The target is a YceI family protein from Cytophagales.

Target sequence: MTIIFNYLFTQTRDGFITRVPVRIQAGGLLEKGINLDTFNLNGVDLHQWMGKSLDVDIEGGIYSISGLADQ

Starting minibinder sequence: MSELIKEMLKFFGFKSMEEMERYIAENANKPGNSPYHYAERRIIAEMPDSLSPSEKKMIAQEKINAFLDKNPKVVEILLELHAAQ

Structure prediction before any mutation:
């Protein structure tokens, strides 16, 4: 399914906080409210995903992000 | 709850929950066509021509993000509506 980045993350001064439990590609579970200071996760720069639609699977309340939605 | 729904509908530019649900059903699988993007385009359209396209986009996204941050229940509603598709 397609979900915009900004529904899953809020931006802070130096990074992002998760709004819901997520997984980024093959990464581990990031629980709700985890602070993601200015770093790449599995080679992903989250700033590049701001305002973008993502490709997401939902399993057991966890939002698994495979990348940008490509249509 | 009713007041929050009215506030959400007004912010995103929908006349009713039915209109918003229909918009999501028709557009949810199209990248760049979420209610977020709908609001972004509407907000940008009201900005003065003296602003660049990137300035307009930044300001519009800041407004939408602030609304979502202030209203986490709205984010829950949006996620539920998307999941129902």
């Amino acid at each position: 399914m397609t979900i915009i980045f900004n529904y899953l993350f809020t931006q802070t001064r130096d990074g992002f906080i998760t709004r819901v439990p997520v997984r980024i590609q093959a990464g581990g579970l990031l629980e709700k409210g985890i602070n993601l200071d200015t770093f790449n996760l599995n080679g992903v720069d989250l700033h590049q995903w701001m305002g973008k639609s993502l490709d997401v699977d939902i399993e057991g309340g966890i939002y698994s992000i495979s990348g940008l939605a490509d249509q | 709850m009713s007041e929050l729904i009215k506030e959400m509908l007004k912010f995103f530019g929908f006349k009713s929950m039915e209109e918003m649900e229909r918009y999501i059903a028709e557009n949810a699988n199209k990248p760049g066509n979420s209610p977020y993007h709908y609001a972004e385009r509407r907000i940008i359209a009201e900005m003065p021509d003296s602003l660049s396209p990137s300035e307009k986009k930044m300001i519009a996204q800041e407004k939408i993000n602030a609304f979502l941050d202030k209203n986490p229940k709205v984010v829950e509603i949006l996620l539920e509506l998307h999941a129902a598709q």

All structures and effects on binding described here are computed predictions, not laboratory measurements.

Round 1. The binder swap Leu68→Tyr vs. the starting design: predicted binding is far weaker. Leu68, in helix 4, rests against target Tyr7, and with tyrosine in its place the binder has no reliable position on the target. The likely reading is that a larger, rigid ring does not fit the space beside target Tyr7. The starting design remains the incumbent.

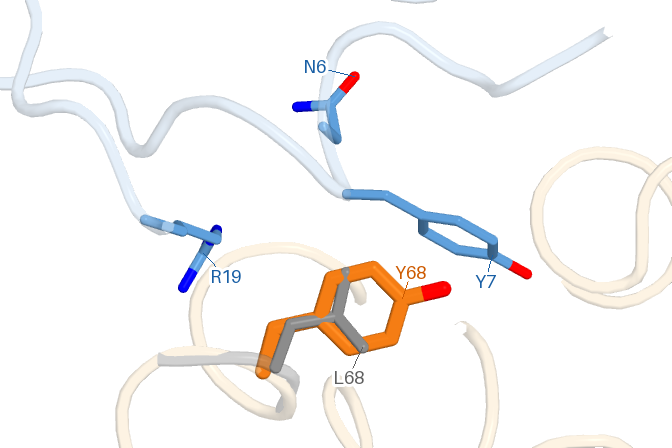
Leu68→Tyr beside target Asn6, Tyr7 and Arg19, with the old side chain gray, the new one orange and target residues blue. Each close-up shows one of several predicted models, with close polar atoms joined by dashes; the text goes by what most predictions agree on, which may be fewer bonds.

Round 2. For the variant with Val75→Glu and His82→Arg, predicted binding deteriorates sharply. Both positions lie in helix 5, where Val75 meets target Tyr7 and Arg19 and His82 leans on the same tyrosine. No convincing complex forms after the swaps. Placing charges around the aromatic ring may spoil its packing, though the cost cannot be assigned to either swap. Both are dropped.

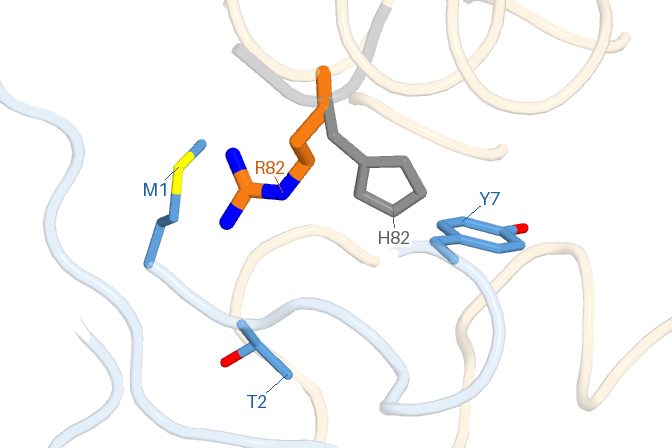
His82→Arg near target Met1, Thr2 and Tyr7, with the variant laid onto the earlier design's pose.

Round 3. The Asn65→Asp variant's modelled binding outperforms the incumbent's. This helix 4 residue hydrogen bonds to target Asn6 both before and after the swap, and binder Tyr36 now adds a hydrogen bond to that same asparagine. A carboxylate is a stronger acceptor than an amide, so it may hold the target side chain in an orientation that also suits Tyr36. Asp65 is carried forward.

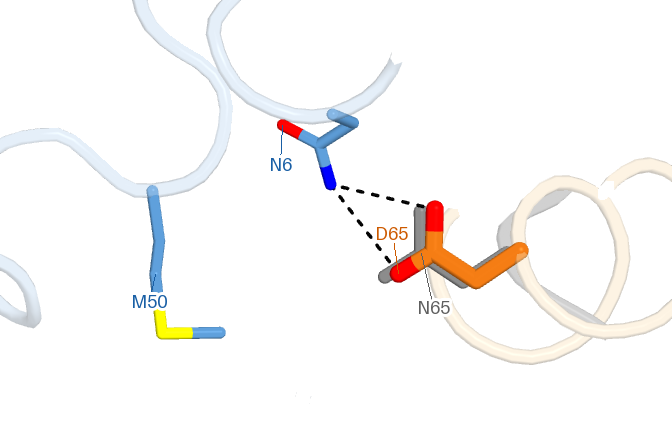
Asn65→Asp with target Asn6 and Met50.

Round 4. Leu68→Met vs. the incumbent: about equivalent in predicted binding. Leucine contacts target Tyr7, while methionine keeps that contact and also reaches target Asn6 and Arg19. A flexible nonpolar chain seems to fit where the tyrosine ring does not, but its wider reach brings no evident benefit. Leu68 stays.

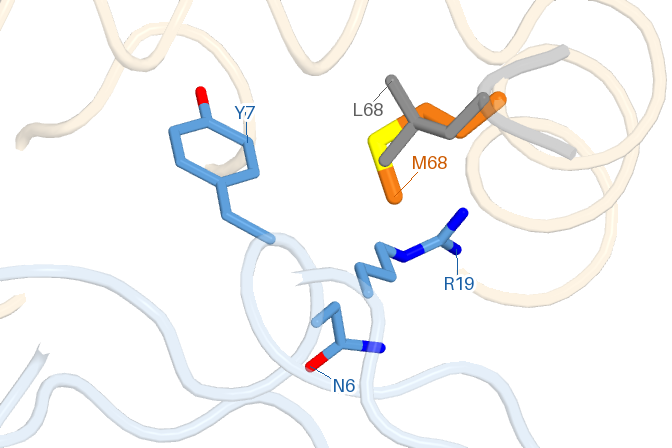
Leu68→Met with target Asn6, Tyr7 and Arg19.

Round 5. For the Leu79→Lys variant, binding is expected to deteriorate greatly. From helix 5, Leu79 sits against a hydrophobic patch made of target Ile3, Tyr7 and Tyr63. The lysine variant cannot be placed with confidence, plausibly because its charged tip would have to shed water against these largely nonpolar side chains. Leu79 stays.

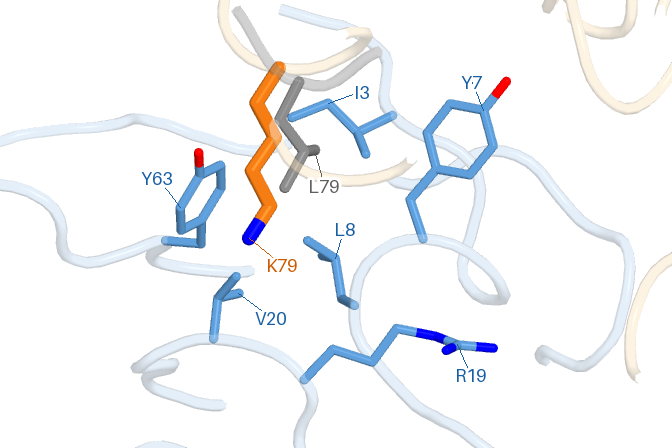
Leu79→Lys overlaid on the earlier pose, among target residues including Ile3, Tyr7 and Tyr63.

Round 6. The Glu7→Lys variant's computed binding parallels the incumbent's. Position 7 of the binder lies in helix 1, and neither side chain makes a lasting contact with the target. That probably explains why even a charge reversal matters so little. The swap is not kept.

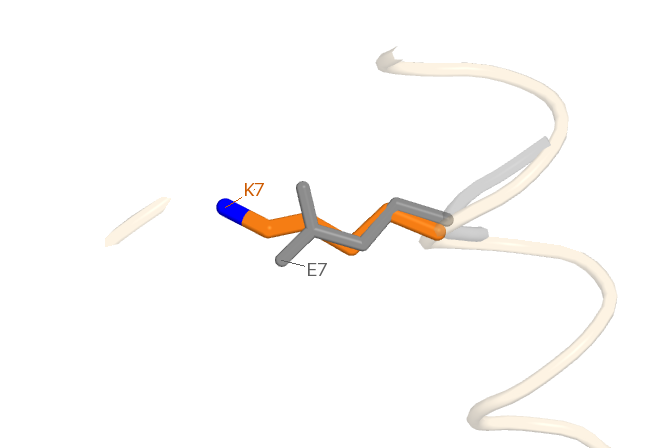
Glu7→Lys on the binder, with no target residue close enough to draw.

Round 7. Asn29→Thr with Tyr36→Met vs. the incumbent: much weaker predicted binding. Loop residue Asn29 makes a backbone hydrogen bond to target Thr2. Tyr36, in helix 3, lies against target Ile4, Asn6 and Tyr7, hydrogen bonding to that asparagine and, through the backbone, to that tyrosine. The variant has no dependable binding mode. Losing the ring and hydroxyl of Tyr36 is a plausible cause, but the swaps are not tested separately. Neither is kept.

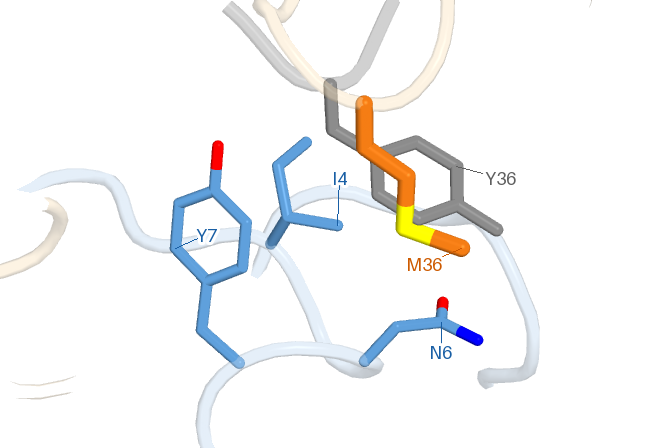
Tyr36→Met with target Ile4, Asn6 and Tyr7.

Round 8. For the variant with Glu21→Lys and Asp65→Asn, modelled binding deteriorates. Position 21, in helix 2, has no stable target contact in either form. Asn65 still hydrogen bonds to target Asn6, but the bond from binder Tyr36 to that residue disappears. This mirrors round 3 and points to the loss of aspartate, although a contribution from Lys21 cannot be excluded. The incumbent stands.

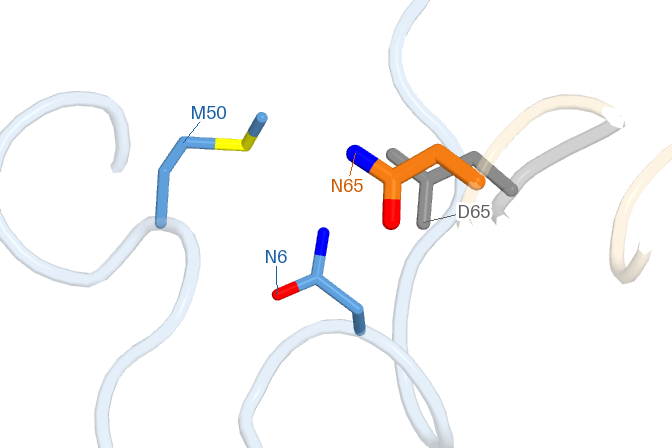
Asp65→Asn with target Asn6 and Met50.

Round 9. The Ser34→Tyr variant's predicted binding falls far short of the incumbent's. In the loop before helix 3, serine only grazes target Ile4 and Tyr7. Tyrosine presses against target Thr2, Ile3, Ile4 and Tyr7 and hydrogen bonds to the backbone of the first two.

Its neighbours change as well. Binder Asn29 and Gly32 lose their backbone hydrogen bonds to target Thr2 and Ser53, respectively, while binder Pro31 leaves target Ala69 and gains a backbone bond to target Ser53. The bulky ring may be winning its own contacts by displacing the rest of the loop. Ser34 stays.

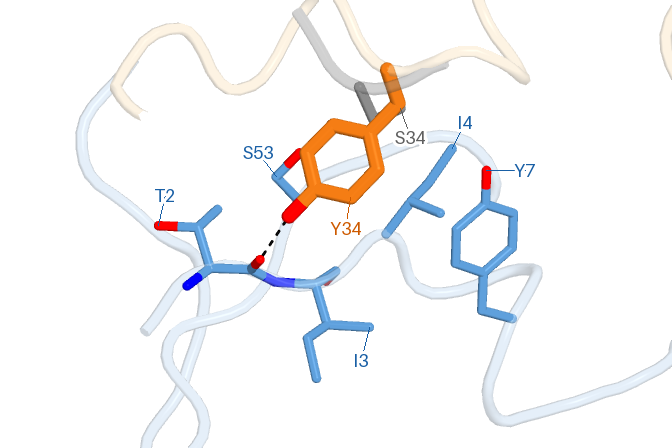
Ser34→Tyr with target Thr2, Ile3, Ile4, Tyr7 and Ser53.

Round 10. Ile64→Val vs. the incumbent: roughly equivalent computed binding. Although it adjoins Asp65 in helix 4, position 64 does not consistently touch the target with either residue, so trimming a carbon appears to leave the interface alone. Ile64 stays.

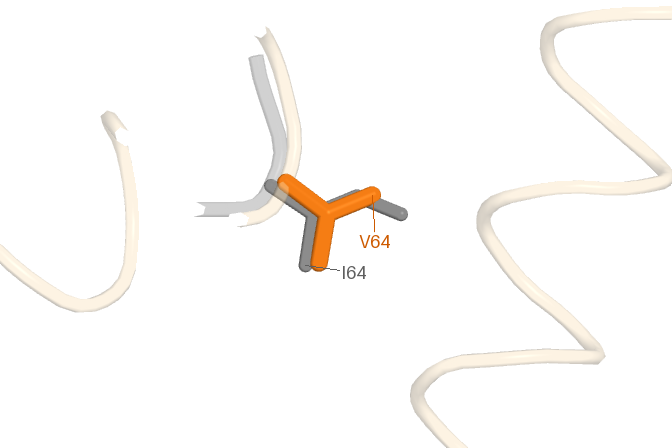
Ile64→Val, with no target residue near enough to show.

Round 11. For the variant with Leu79→Tyr and Ala83→Leu, predicted binding deteriorates severely. In the incumbent's helix 5, Leu79 fits against target Ile3, Tyr7 and Tyr63, and Ala83 just brushes target Met1. With both enlarged, no credible bound arrangement emerges. Crowding is a reasonable guess, and either swap could be responsible. Both are discarded.

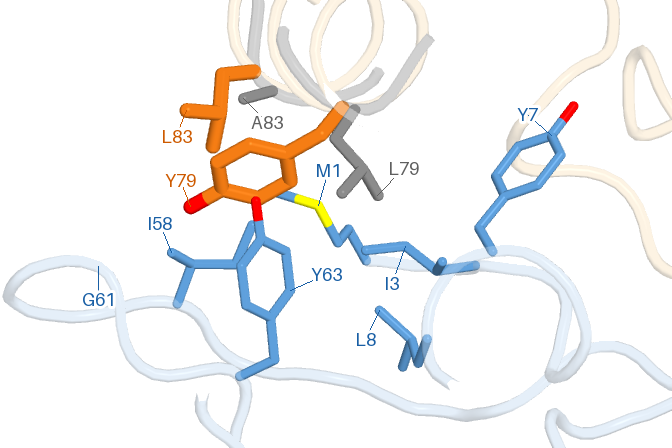
Leu79→Tyr and Ala83→Leu superimposed on the earlier pose, near target residues including Met1, Ile3, Tyr7 and Tyr63.

Round 12. The variant with Leu68→Met and Asp69→Pro greatly underperforms the incumbent in modelled binding. Leu68 contacts target Tyr7, and Asp69 makes a hydrogen bond to target Thr10 and a salt bridge with target Arg19. The variant's placement is uncertain. Since Met68 alone is tolerated in round 4, suspicion falls on proline, which removes the carboxylate and may distort helix 4. Neither swap is kept.

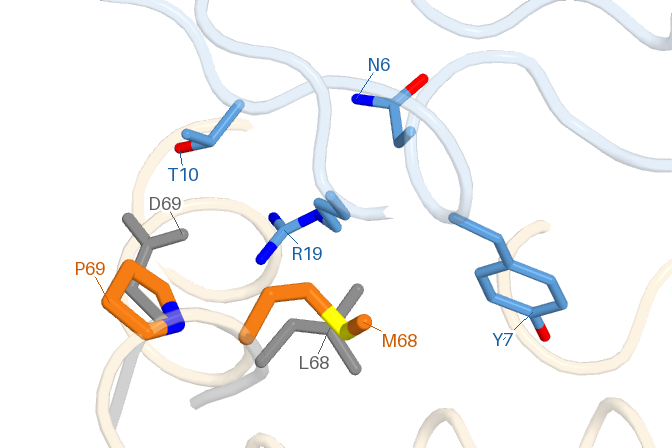
Leu68→Met and Asp69→Pro laid onto the earlier pose, with target Asn6, Tyr7, Thr10 and Arg19.

Round 13. Val75→Glu with Leu78→Ile vs. the incumbent: expected binding is far weaker. Both original helix 5 residues touch target Tyr7, with Val75 also meeting target Arg19, and the variant finds no well-defined position. Glu75 recurs from round 2, which suggests that this site prefers a nonpolar residue despite the nearby arginine. Neither round isolates it, however, and the different branching of Ile78 may also matter. The incumbent stands.

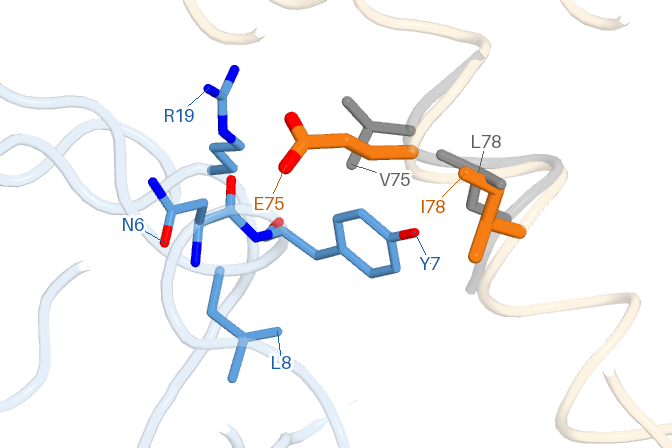
Val75→Glu and Leu78→Ile overlaid on the earlier pose, with target Asn6, Tyr7, Leu8 and Arg19.

Round 14. For the variant with Asp69→Asn and Leu79→Met, computed binding deteriorates steeply. Asn69 still hydrogen bonds to target Thr10, but the salt bridge with target Arg19 becomes a plain hydrogen bond. Met79 retains target Tyr7 and Tyr63 while trading target Ile3 for Val20, and binder Asn29 loses its backbone bond to target Thr2. The lost charge, the altered packing or both may explain why such conservative swaps cost so much. Both are dropped.

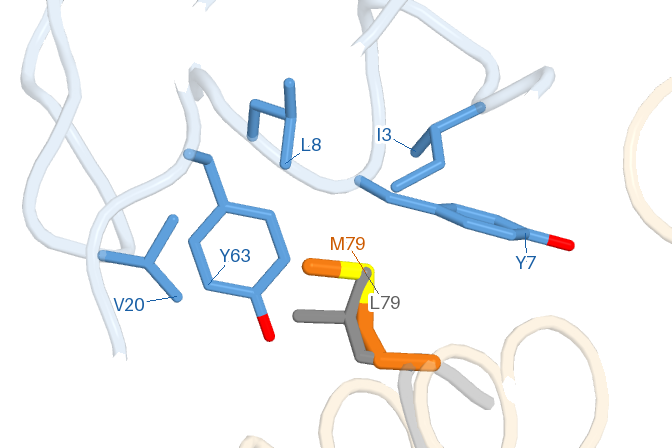
Leu79→Met with target Ile3, Tyr7, Leu8, Val20 and Tyr63.

Round 15. The Gln61→Met variant's predicted binding surpasses the incumbent's. Glutamine, in helix 4, makes only glancing contact with Gly51 in a target loop, whereas methionine settles against it. Glycine leaves its backbone accessible, and a flexible nonpolar chain may cover that surface without the cost of burying a polar side chain. Met61 is carried forward alongside Asp65.

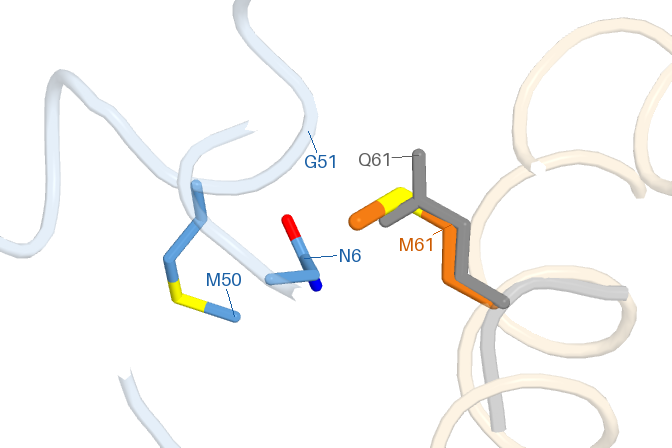
Gln61→Met with target Asn6, Met50 and Gly51.

Round 16. Ile5→Glu with Tyr38→His vs. the incumbent: stronger predicted binding. Neither position 5 in helix 1 nor position 38 in helix 3 holds a steady target contact before or after. In the binder loop, the backbone hydrogen bond to target Ser53 passes from Gly32 to Pro31, and Asn29 loses its bond to target Thr2. An indirect effect is possible, but the contacts do not explain the gain or show which swap supplies it. Both enter the incumbent.

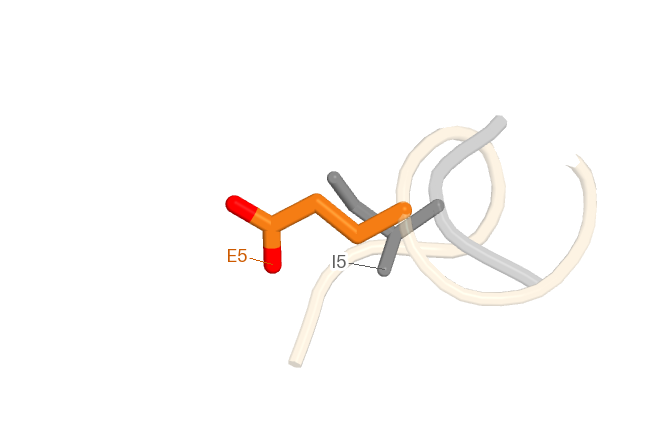
Ile5→Glu, with no target residue within drawing distance.

Round 17. For the Phe12→Ile variant, binding is expected to deteriorate. Phe12, in helix 1, lightly touches target Tyr7, and isoleucine loses that contact. The backbone bond to target Ser53 returns from binder Pro31 to Gly32, and binder His82 gains a hydrogen bond to the backbone of target Thr2. The phenyl ring may support the packing around target Tyr7, though these small shifts leave the cause unclear. Phe12 stays.

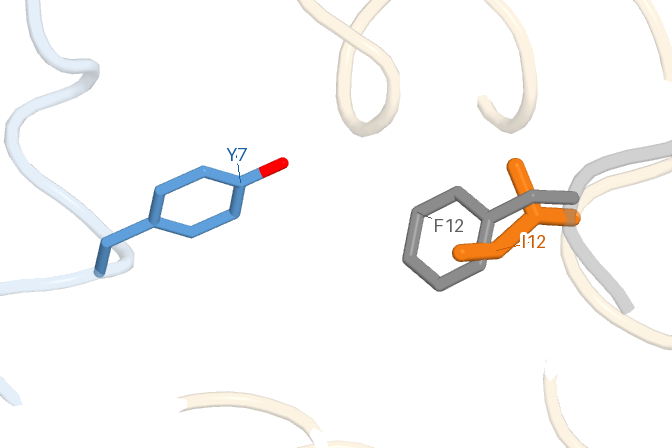
Phe12→Ile with target Tyr7.

Round 18. The Leu68→Trp variant's modelled binding trails the incumbent's by a wide margin. Where leucine fits against target Tyr7, tryptophan yields no trustworthy complex. Together with the tyrosine and methionine results, this suggests that the site accepts an aliphatic chain but lacks room for a bulky aromatic ring. Leu68 stays.

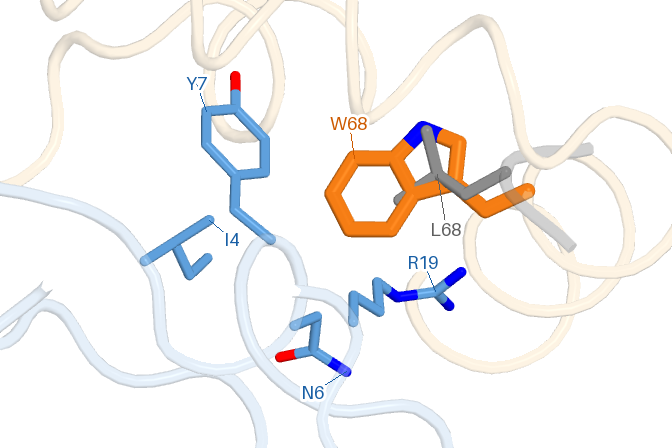
Leu68→Trp with target Ile4, Asn6, Tyr7 and Arg19.

Round 19. Pro31→Tyr with Leu68→Trp vs. the incumbent: far weaker computed binding. Loop residue Pro31 makes a backbone hydrogen bond to target Ser53 and rests on target Ala69 and Gln71, while Leu68 meets target Tyr7. The variant cannot be reliably positioned. Trp68 alone has that effect in round 18, so this result says little about Tyr31. Neither swap is kept.

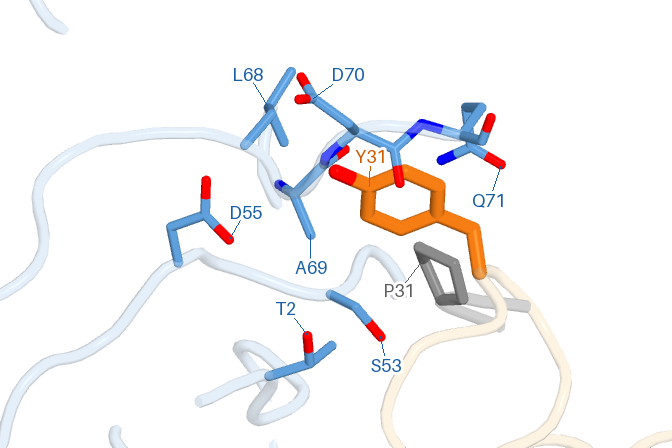
Pro31→Tyr superimposed on the earlier pose, near target residues including Ser53, Ala69 and Gln71.

The best design overall is the incumbent from round 16, carrying Ile5→Glu, Tyr38→His, Gln61→Met and Asn65→Asp. It is predicted to bind far better than the starting design, and its interface is modelled with confidence.

Final sequence: MSELEKEMLKFFGFKSMEEMERYIAENANKPGNSPYHHAERRIIAEMPDSLSPSEKKMIAMEKIDAFLDKNPKVVEILLELHAAQ

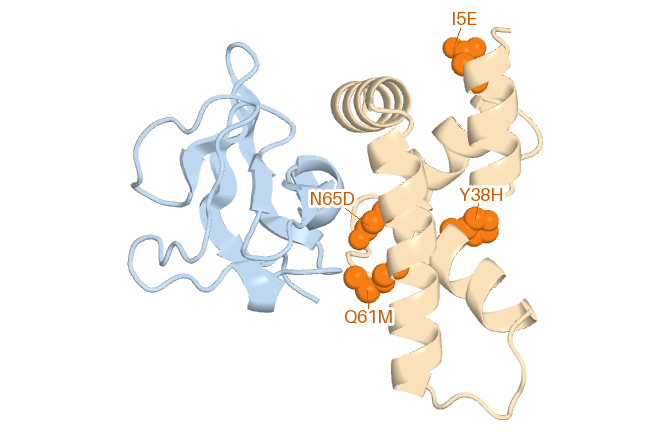
The whole final complex, with the target pale blue, the binder pale orange and side chains that differ from the start as orange spheres.

Against this target, the predictions favor a binder that encloses target Tyr7 in closely fitting, mostly nonpolar side chains: aliphatic Leu68, Val75, Leu78 and Leu79, with the rings of Tyr36 and His82. Methionine is tolerated at 68, and phenylalanine is preferred to isoleucine at 12. Around this core, they favor Asp65 and Tyr36 bonding to target Asn6, Asp69 pairing with target Thr10 and Arg19, and Met61 covering target Gly51. Binder His37, which is never varied, contacts target Ile4 and the backbone of target Gly51, while binder Pro31 ties the loop to target Ser53. Glu5 and His38 are favored as a pair, for reasons that remain unclear.

The predictions argue most directly against bulky aromatics at binder position 68, tyrosine at 34 and lysine at 79. Paired swaps add less certain warnings against glutamate at 75, replacing Tyr36 or Asp69, and enlarging 79 and 83 together. Added contacts alone do not ensure better predicted binding, so the favored side chains are those that match the space and polarity of their site without disturbing their neighbours.